The target was a bacterial protein of the DUF3737 family, or possibly one domain of it. Its binding site was formed by loops rich in tyrosine and tryptophan, with polar and charged side chains among the aromatic rings.

Target sequence: MKQIKNTHYEGERPLFASHGLYLEEVTIHAGESALKECSDIEAVNCRFEGKYPFWHNDGFVVKNCLFTEGARAALWYSRNLKMKDTLVEAPKMFREMDGVELENVQLPNALETLWYCRNVELNNVKIDKGDYLFIHGEDIRIKNFVLNGNYSFQYCKNVEIRHAEIHSKDAFWNTENVTVYDSVLDGEYLGWHSKNLRLVNCKISGTQPLCYAHDLIMENCTMADDADLAFEHSSVKATIKGPVHSVKNPRTGNIVAESFGTIILDENLKAPGNCELKLWDGLTCFD

Starting minibinder, 64 residues: MKIAEIRVSGDLVEIEYEDGSVEIYRIEDYIKMGVNLSKLPPDPRHQILDYAHKNDIEIPREQL

Structure prediction before any mutation:
Amino acid sequence: MKQIKNTHYEGERPLFASHGLYLEEVTIHAGESALKECSDIEAVNCRFEGKYPFWHNDGFVVKNCLFTEGARAALWYSRNLKMKDTLVEAPKMFREMDGVELENVQLPNALETLWYCRNVELNNVKIDKGDYLFIHGEDIRIKNFVLNGNYSFQYCKNVEIRHAEIHSKDAFWNTENVTVYDSVLDGEYLGWHSKNLRLVNCKISGTQPLCYAHDLIMENCTMADDADLAFEHSSVKATIKGPVHSVKNPRTGNIVAESFGTIILDENLKAPGNCELKLWDGLTCFD
Amino acid sequence: MKIAEIRVSGDLVEIEYEDGSVEIYRIEDYIKMGVNLSKLPPDPRHQILDYAHKNDIEIPREQL
């Protein structure tokens, strides 16, 4: 493996089509397409300032690096990335990748990031300004996660999330086989049109959550005061710790809670009564 | 005039007002008008965002 240390590059396609490089203390200044079409690259303590770095890569390690805002649209069409202890200030990162592992990574400017990615693992990742995170993602495992960004996880399939704080309007729309454990899910219109969404020990806030869901499962969740008009036209099996403040036209299944505030069953629900609302103490007051 | 319904079909946005009058825009033109998409009803909003994504139409962050 060729070693390159304590130097800098600039301009178009520095280090293009390289195989087996170890980079340490390297700065890639303004320019474009650094490390395009590379394989077996390790970058440690490096700084990337130019756009489109690491396009069409296979097998690379990025450790203790900085991608400045100028490094936009980095790591497209690449596979088998391990990134650790890195700050990513650039938007539109990680598109059409297979095999992405991020550990201790911060992305404070993450517009349109992780699109069409599969086989993704995130651990201790914080994302801000992350609108449209994970469009059409597949086979994703996340733990210790903070997200501030709307429209996340659209059309995702086979996702597991643990210990997250997700502040996202329209999160998890049109998803399939998503399970979220021990997390805060804050934002309007959560999980619309989902299939097989499972929430375990989650705190839900934001209006009209979990509508139009198919086979929704909730276990030991809580619902905030503003999580109103919930479950509209959903098939659901839910156990809620505490009150459900407002339910509107649930389609089928059952919901168990300490209490129910407002229950709305109107003409838009053709078969009222196919969703059972029960109290925790085993008494059924709404059958 | 107050809006009664917003419908999205293909690449068109149809805005129906309470008096029955209708305005029709191409989605790309509707976005260029600077419309605050976060204030739309959620289903038409999603359809517009989905179309823009599939057709590489960029939406300014302030409209999201």
């Amino acid at each position: 493996m060729k070693q390159i240390k304590n130097t800098h590059y600039e301009g178009e396609r520095p280090l293009f089509a390289s195989h087996g490089l170890y980079l340490e203390e390297v700065t890639i200044h303004a320019g474009e397409s650094a490390l395009k079409e590379c394989s077996d690259i390790e970058a440690v303590n490096c700084r990337f300032e130019g756009k489109y770095p690491f396009w069409h890569n296979d097998g690379f390690v990025v450790k203790n690096c900085l991608f400045t805002e100028g490094a936009r649209a980095a790591l497209w069409y690449s596979r088998n990335l391990k990134m650790k202890d890195t700050l990513v200030e650039a938007p539109k990162m990680f598109r059409e990748m297979d095999g992405v592992e991020l550990e201790n990574v911060q992305l404070p400017n993450a517009l349109e990031t992780l699109w069409y990615c599969r086989n993704v693992e995130l651990n201790n990742v914080k994302i801000d300004k992350g609108d449209y995170l994970f469009i059409h993602g597949e086979d994703i495992r996340i733990k210790n996660f903070v997200l501030n960004g709307n429209y996340s996880f659209q059309y995702c399939k086979n996702v597991e999330i643990r210990h997250a704080e997700i502040h996202s309007k329209d999160a998890f729309w049109n998803t399939e086989n998503v399970t979220v454990y021990d997390s805060v899910l804050d934002g309007e219109y959560l999980g619309w049109h989902s299939k097989n969404l499972r929430l375990v020990n989650c705190k839900i806030s934001g209006t009209q959550p979990l509508c139009y869901a198919h086979d929704l499962i909730m276990e030991n969740c809580t619902m905030a005061d503003d999580a109103d008009l919930a479950f509209e036209h959903s098939s659901v099996k839910a156990t809620i710790k505490g009150p459900v403040h407002s339910v509107k036209n649930p389609r089928t299944g059952n919901i168990v809670a300490e209490s129910f505030g407002t229950i709305i069953l109107d003409e838009n629900l053709k078969a009222p009564g196919n969703c059972e609302l029960k109290l925790w103490d085993g008494l059924t007051c709404f059958d | 005039m107050k809006i009664a319904e917003i419908r999205v079909s293909g690449d068109l946005v149809e805005i129906e007002y309470e008096d029955g009058s209708v305005e029709i825009y191409r989605i790309e033109d509707y976005i260029k008008m600077g419309v605050n998409l976060s204030k739309l009803p959620p289903d038409p909003r999603h359809q517009i965002l989905d179309y823009a994504h599939k057709n590489d139409i960029e939406i300014p962050r302030e409209q999201l």

All structures and binding effects described here were predicted by computation, and none was measured.

The binder met the target mainly through its second helix, using Pro42, Asp43, Arg45, His46, Leu49, Asp50 and His53, with further contacts from loop residues Glu58, Arg61 and Leu64. Each mutant was built from, and compared with, the working design, meaning the best sequence up to that point.

## Mutant 1: p.Arg45Pro

With p.Arg45Pro, the modelled interaction became much weaker. Arg45, on helix 2, had lain against target Tyr151 and formed a salt bridge with target Asp170, whereas the mutant could not be placed reliably. Proline has no charge and lacks a backbone hydrogen-bond donor, so it probably both removed the salt bridge and strained the helix.

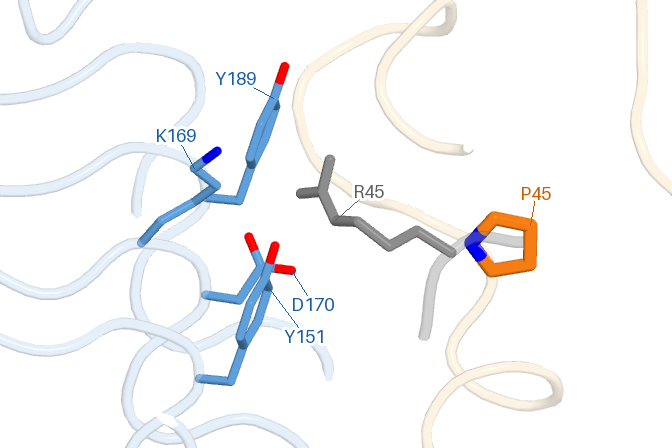
The p.Arg45Pro mutation is overlaid on the working design's pose, with the old side chain gray, the new one orange, and target Tyr151, Lys169, Asp170 and Tyr189 blue. These views use one predicted model apiece and draw its polar contacts as dashes; the text goes by what most predictions agree on, which may be fewer bonds.

## Mutant 2: p.Arg61Phe

The loop mutation p.Arg61Phe sharply decreased predicted affinity. Arg61 had hydrogen-bonded to target Asn109 and rested against target Leu111. No dependable binding arrangement emerged with phenylalanine, which can pack against leucine but cannot supply that hydrogen bond. This suggested that arginine's reach and polar tip mattered.

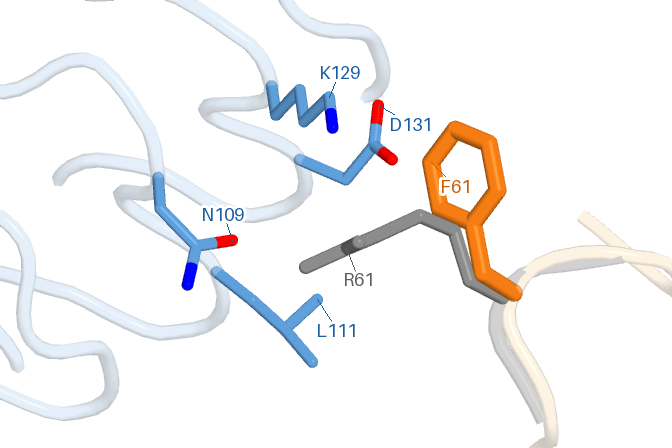
An overlay on the working design shows p.Arg61Phe near target Asn109, Leu111, Lys129 and Asp131.

## Mutant 3: p.Asp50Ile

The p.Asp50Ile mutation was predicted to destabilize the complex severely. On helix 2, Asp50 had both packed against and hydrogen-bonded to target Tyr155. The mutant's position was uncertain, but a branched, nonpolar side chain may have been a poor neighbour for the tyrosine hydroxyl.

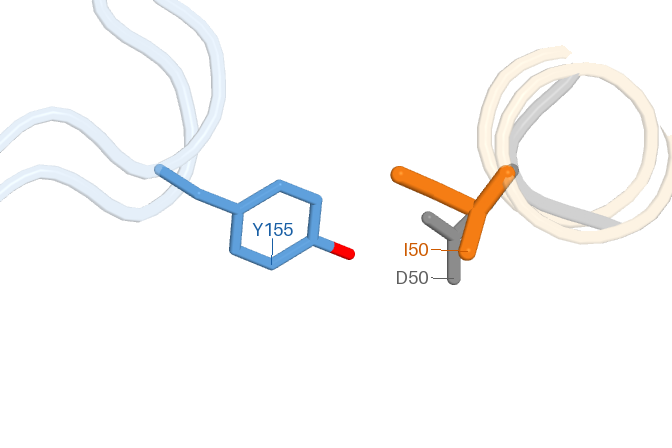
Target Tyr155 is shown beside p.Asp50Ile, superimposed on the working design.

## Mutant 4: p.Asp43Val

By the model, p.Asp43Val made the design far less likely to bind. Asp43, early in helix 2, had contacted target Trp192 and hydrogen-bonded to target His193. Valine gave no convincing complex, perhaps because it lacks a polar group and branches close to the backbone, which suits helices poorly.

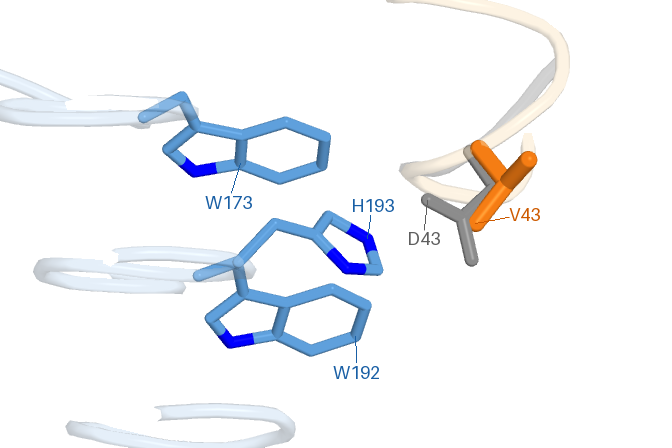
The p.Asp43Val mutation is laid onto the working design beside target Trp173, Trp192 and His193.

## Mutant 5: p.Asp50Ser

Predicted affinity decreased with p.Asp50Ser, though less than with isoleucine. Aspartate's contacts with target Tyr155 again gave way to an uncertain placement. Serine's small, polar side chain may have been easier to accommodate than isoleucine, while still lacking aspartate's reach and charge.

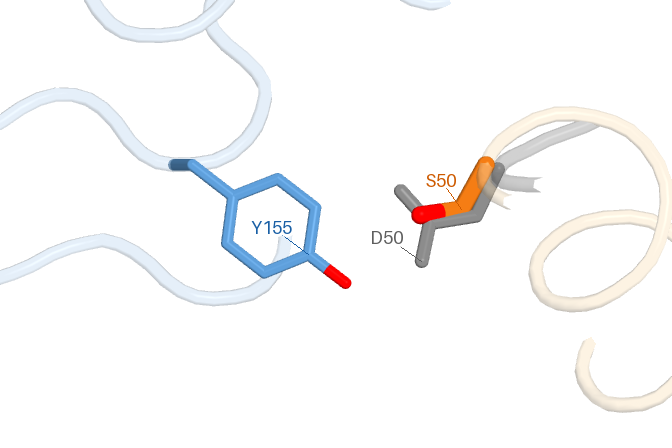
This close-up shows p.Asp50Ser with target Tyr155.

## Mutant 6: p.Ser38Trp

Introducing p.Ser38Trp greatly weakened the modelled interaction. Ser38 sat in a binder loop and only grazed target Tyr151 and Lys169. With tryptophan, the model found no clear way to dock the binder. The likely lesson was that a position with little contact need not have room for a large ring.

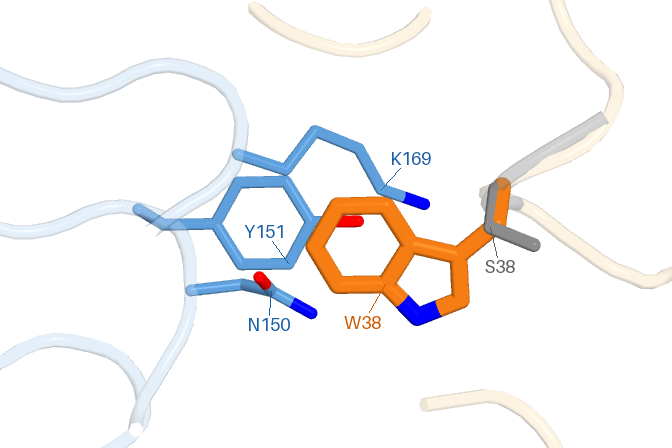
Target Asn150, Tyr151 and Lys169 appear with p.Ser38Trp, overlaid on the working design.

## Mutant 7: p.Arg45Gln

A large drop in predicted affinity followed p.Arg45Gln, and the binding geometry was left unresolved. Glutamine suits helices, so backbone strain alone was unlikely to explain this position's sensitivity. Like proline, it could not reproduce arginine's salt bridge to target Asp170, and it offered less length to lay against target Tyr151.

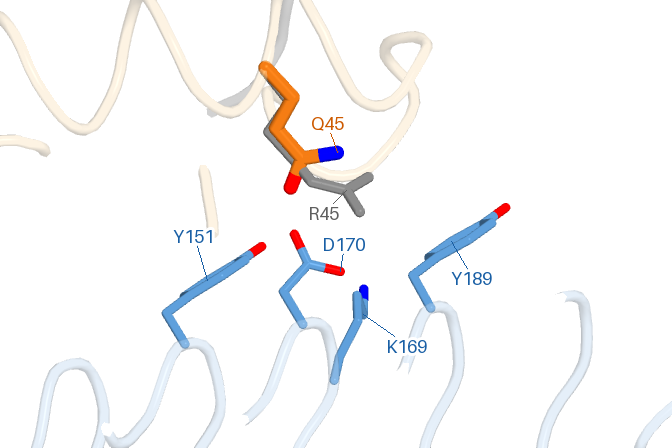
The p.Arg45Gln mutation is superimposed on the working design near target Tyr151, Lys169, Asp170 and Tyr189.

## Mutant 8: p.Leu49Val

The modelled interaction got weaker with p.Leu49Val. Leu49, on helix 2, had touched both Tyr132 and Tyr151 of the target, but valine reached only Tyr132. Binder Arg45 also lost its packing against target Tyr151, and binder Asp50 its hydrogen bond to target Tyr155. Shortening one side chain apparently loosened its neighbours too.

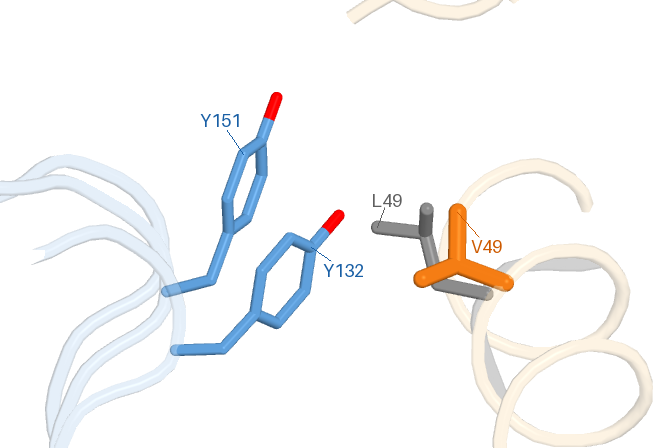
Target Tyr132 and Tyr151 are drawn around p.Leu49Val.

## Mutant 9: p.Pro42Met and p.His46Glu

Together, p.Pro42Met and p.His46Glu were predicted to destabilize the complex strongly. Within helix 2, Pro42 had nestled against target Trp173, Tyr189 and Trp192, while His46 had hydrogen-bonded to target Gln154 and contacted Trp173. The mutant had no reliable placement. Methionine may have fitted the aromatic cluster poorly, or glutamate may have been repelled by target Asp170, but the effects could not be separated.

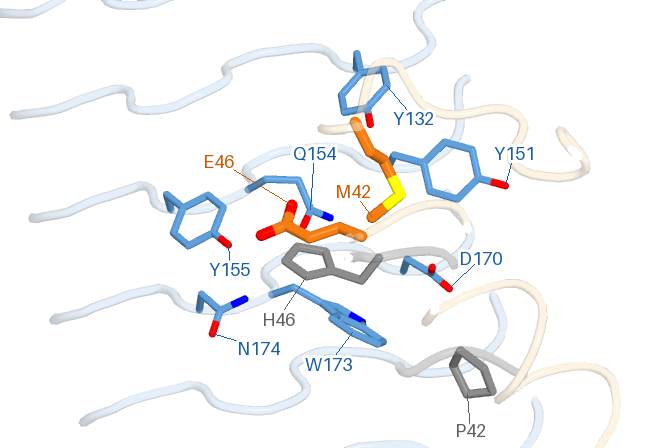
Both p.Pro42Met and p.His46Glu are overlaid on the working design, among target residues including Gln154, Tyr155, Asp170 and Trp173.

## Mutant 10: p.Asp43His

Predicted affinity increased with p.Asp43His, and this mutant replaced the starting sequence as the working design. Histidine kept aspartate's contact with target Trp192 and its hydrogen bond to target His193, and added packing against target Trp173 and Tyr212. Its ring plausibly succeeded by offering two things valine could not: a flat surface for aromatic neighbours and nitrogens for hydrogen bonding.

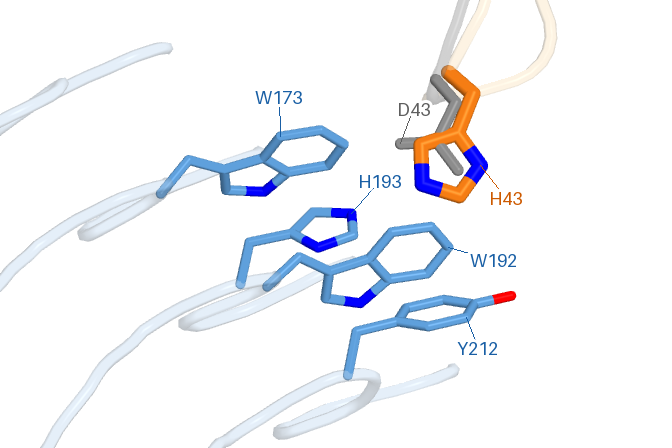
The p.Asp43His mutation is shown among target Trp173, Trp192, His193 and Tyr212.

## Mutant 11: p.Leu49Trp and p.Glu58Lys

Combining p.Leu49Trp with p.Glu58Lys made binding much less likely, by the model. Leu49 had packed against target Tyr132 and Tyr151. Loop residue Glu58, originally salt-bridged to target Lys92, only brushed it in the working design. No trustworthy complex emerged. Crowding by tryptophan and repulsion between the lysines were both possible causes, and neither was tested alone.

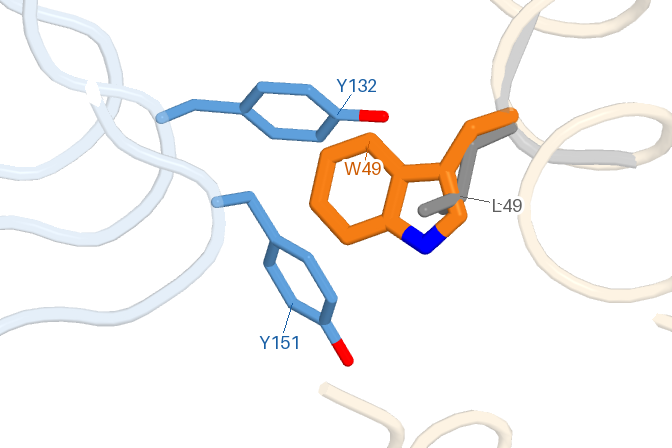
An overlay on the working design shows p.Leu49Trp with target Tyr132 and Tyr151.

## Mutant 12: p.His43Phe and p.His46Lys

The pair p.His43Phe and p.His46Lys left the modelled interaction far weaker. His43 had hydrogen-bonded to target His193 within the aromatic cluster. His46 had by then hydrogen-bonded to target Gln154 and Asp170, and packed against Asp170 and Trp173. The mutant could not be positioned with confidence. Phenylalanine kept a ring without polarity, and lysine polarity without a ring, so either or both may have been responsible.

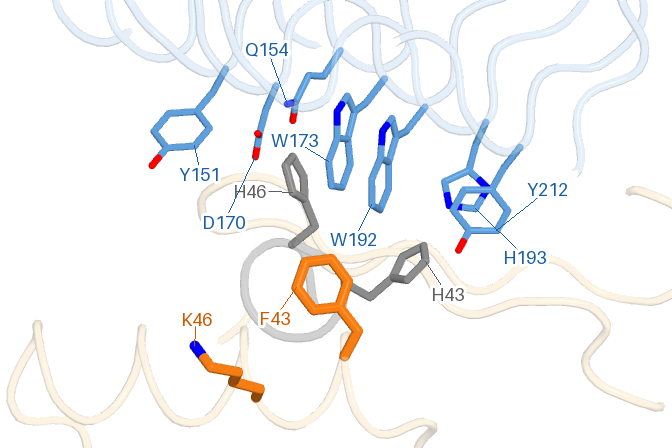
The mutations p.His43Phe and p.His46Lys appear with target residues including Gln154, Asp170, Trp173, Trp192 and His193.

## Mutant 13: p.Arg45His

With p.Arg45His, predicted affinity fell steeply, and no clear binding mode remained. Arg45 had maintained its contacts with target Tyr151 and Asp170 despite lying near the positive charge of target Lys169. Histidine is shorter and mostly neutral, so this result, like those for proline and glutamine, pointed to a need for length and positive charge.

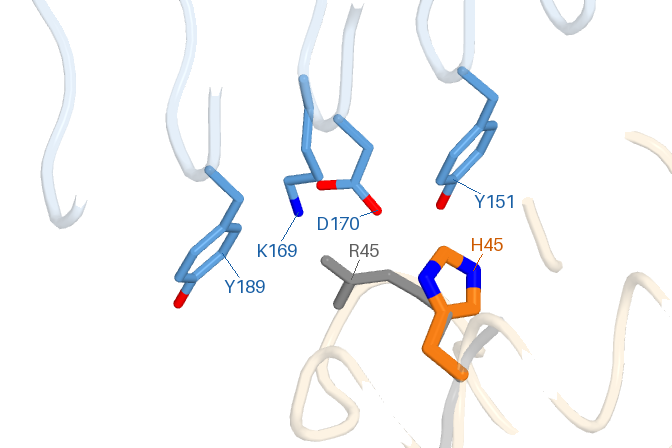
Target Tyr151, Lys169, Asp170 and Tyr189 are drawn with p.Arg45His, laid onto the working design.

## Mutant 14: p.Leu49Met and p.Lys54Arg

The combination of p.Leu49Met and p.Lys54Arg was predicted to stabilize the complex, and both joined His43 in the working design. Met49 preserved leucine's packing against target Tyr132 and Tyr151 and gained a backbone hydrogen bond to Tyr132. Position 54, also on helix 2, had no consistent target contact before or after.

Flexible, unbranched methionine may have let the helix settle differently, although neither mutation was isolated. The gain came even though binder Asp50 lost its hydrogen bond to target Tyr155 and binder Leu64 its contact with target Tyr132. That hydrogen bond was therefore probably not the whole reason aspartate had been preferred at position 50.

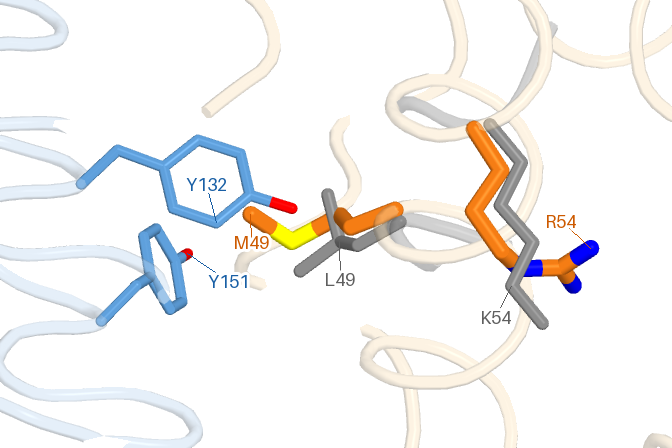
This view of the p.Leu49Met and p.Lys54Arg mutant includes target Tyr132 and Tyr151.

## Mutant 15: p.Met49Glu

The model judged p.Met49Glu far less likely to bind. Methionine had lain against target Tyr132 and Tyr151, whereas glutamate yielded no well-defined complex. The two side chains are similar in length, so the probable cost was drawing a negative charge out of water to sit against aromatic rings.

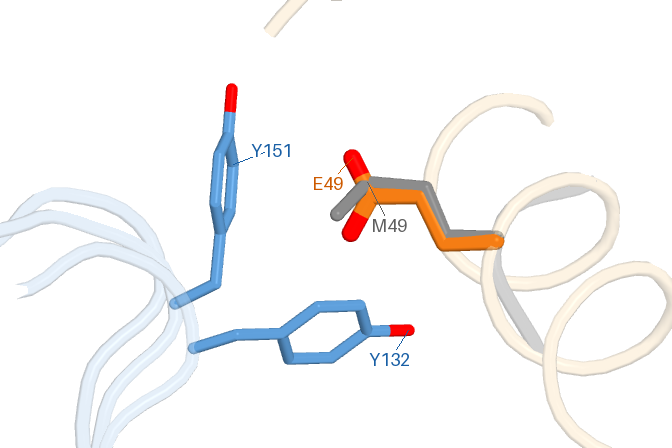
The p.Met49Glu mutation is superimposed on the working design beside target Tyr132 and Tyr151.

## Mutant 16: p.Met49Ile

The p.Met49Ile mutation greatly decreased predicted affinity. Isoleucine still contacted target Tyr132 and Tyr151, but the backbone hydrogen bond disappeared. Binder His53 lost its packing and hydrogen bond with target Tyr116 and touched Tyr132 instead. New contacts from binder Arg61 to target Lys129 and from binder Leu64 to Tyr132 did not compensate. As with valine, branching near the backbone may have shifted how the helix sat.

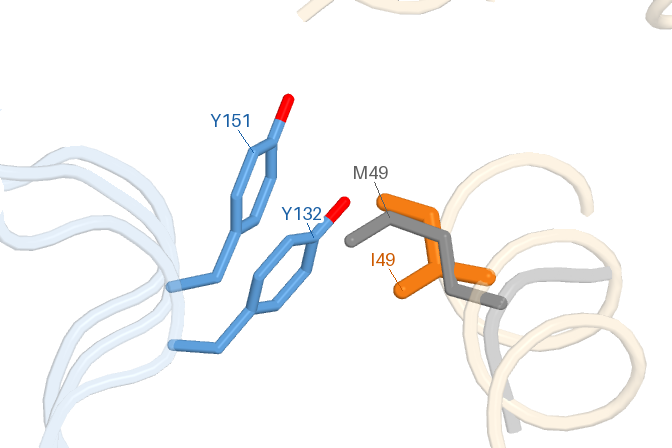
Target Tyr132 and Tyr151 are shown with p.Met49Ile.

## The final design and the target's preferences

The best design overall was mutant 14, carrying p.Asp43His, p.Leu49Met and p.Lys54Arg. Its modelled interaction was much stronger than that of the starting binder, and its interface was predicted with confidence.

Final sequence: MKIAEIRVSGDLVEIEYEDGSVEIYRIEDYIKMGVNLSKLPPHPRHQIMDYAHRNDIEIPREQL

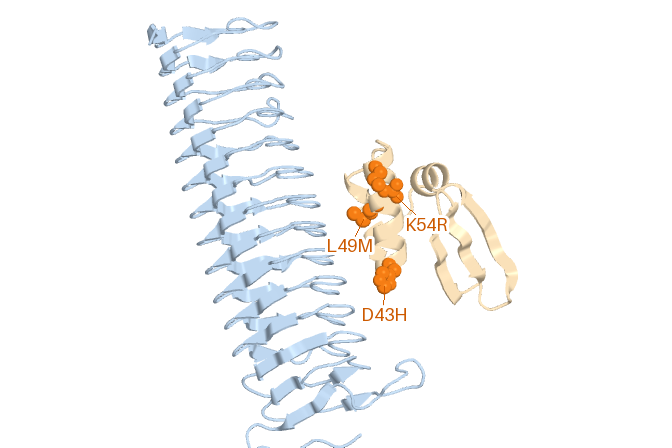
The whole final complex is shown with the target pale blue, the binder pale orange, and the changed side chains His43, Met49 and Arg54 as orange spheres.

The predictions favored a helix that combined packing against aromatic rings with well-placed polar groups. At binder position 43, they preferred histidine, which touched target Trp173, Trp192 and Tyr212 while hydrogen-bonding to His193. At 45, they favored long, positive arginine for target Tyr151 and Asp170. At 49, methionine or leucine suited target Tyr132 and Tyr151, with methionine's advantage seen only alongside Arg54. Aspartate was the best of those tried at 50, beside target Tyr155, and arginine outperformed phenylalanine at 61, where it finally engaged target Asn109, Leu111 and the Lys129 backbone.

Binder Pro42 against the aromatic cluster, His46 among target Gln154, Tyr155 and Asn174, and His53 against target Trp115 and Tyr116 also carried the modelled interface, though none was mutated alone.

The predictions disfavored shortening or neutralizing Arg45, putting purely nonpolar side chains at 43, 50 or 61, and placing tryptophan at 38. At 49, they argued against negative charge and against branching next to the backbone.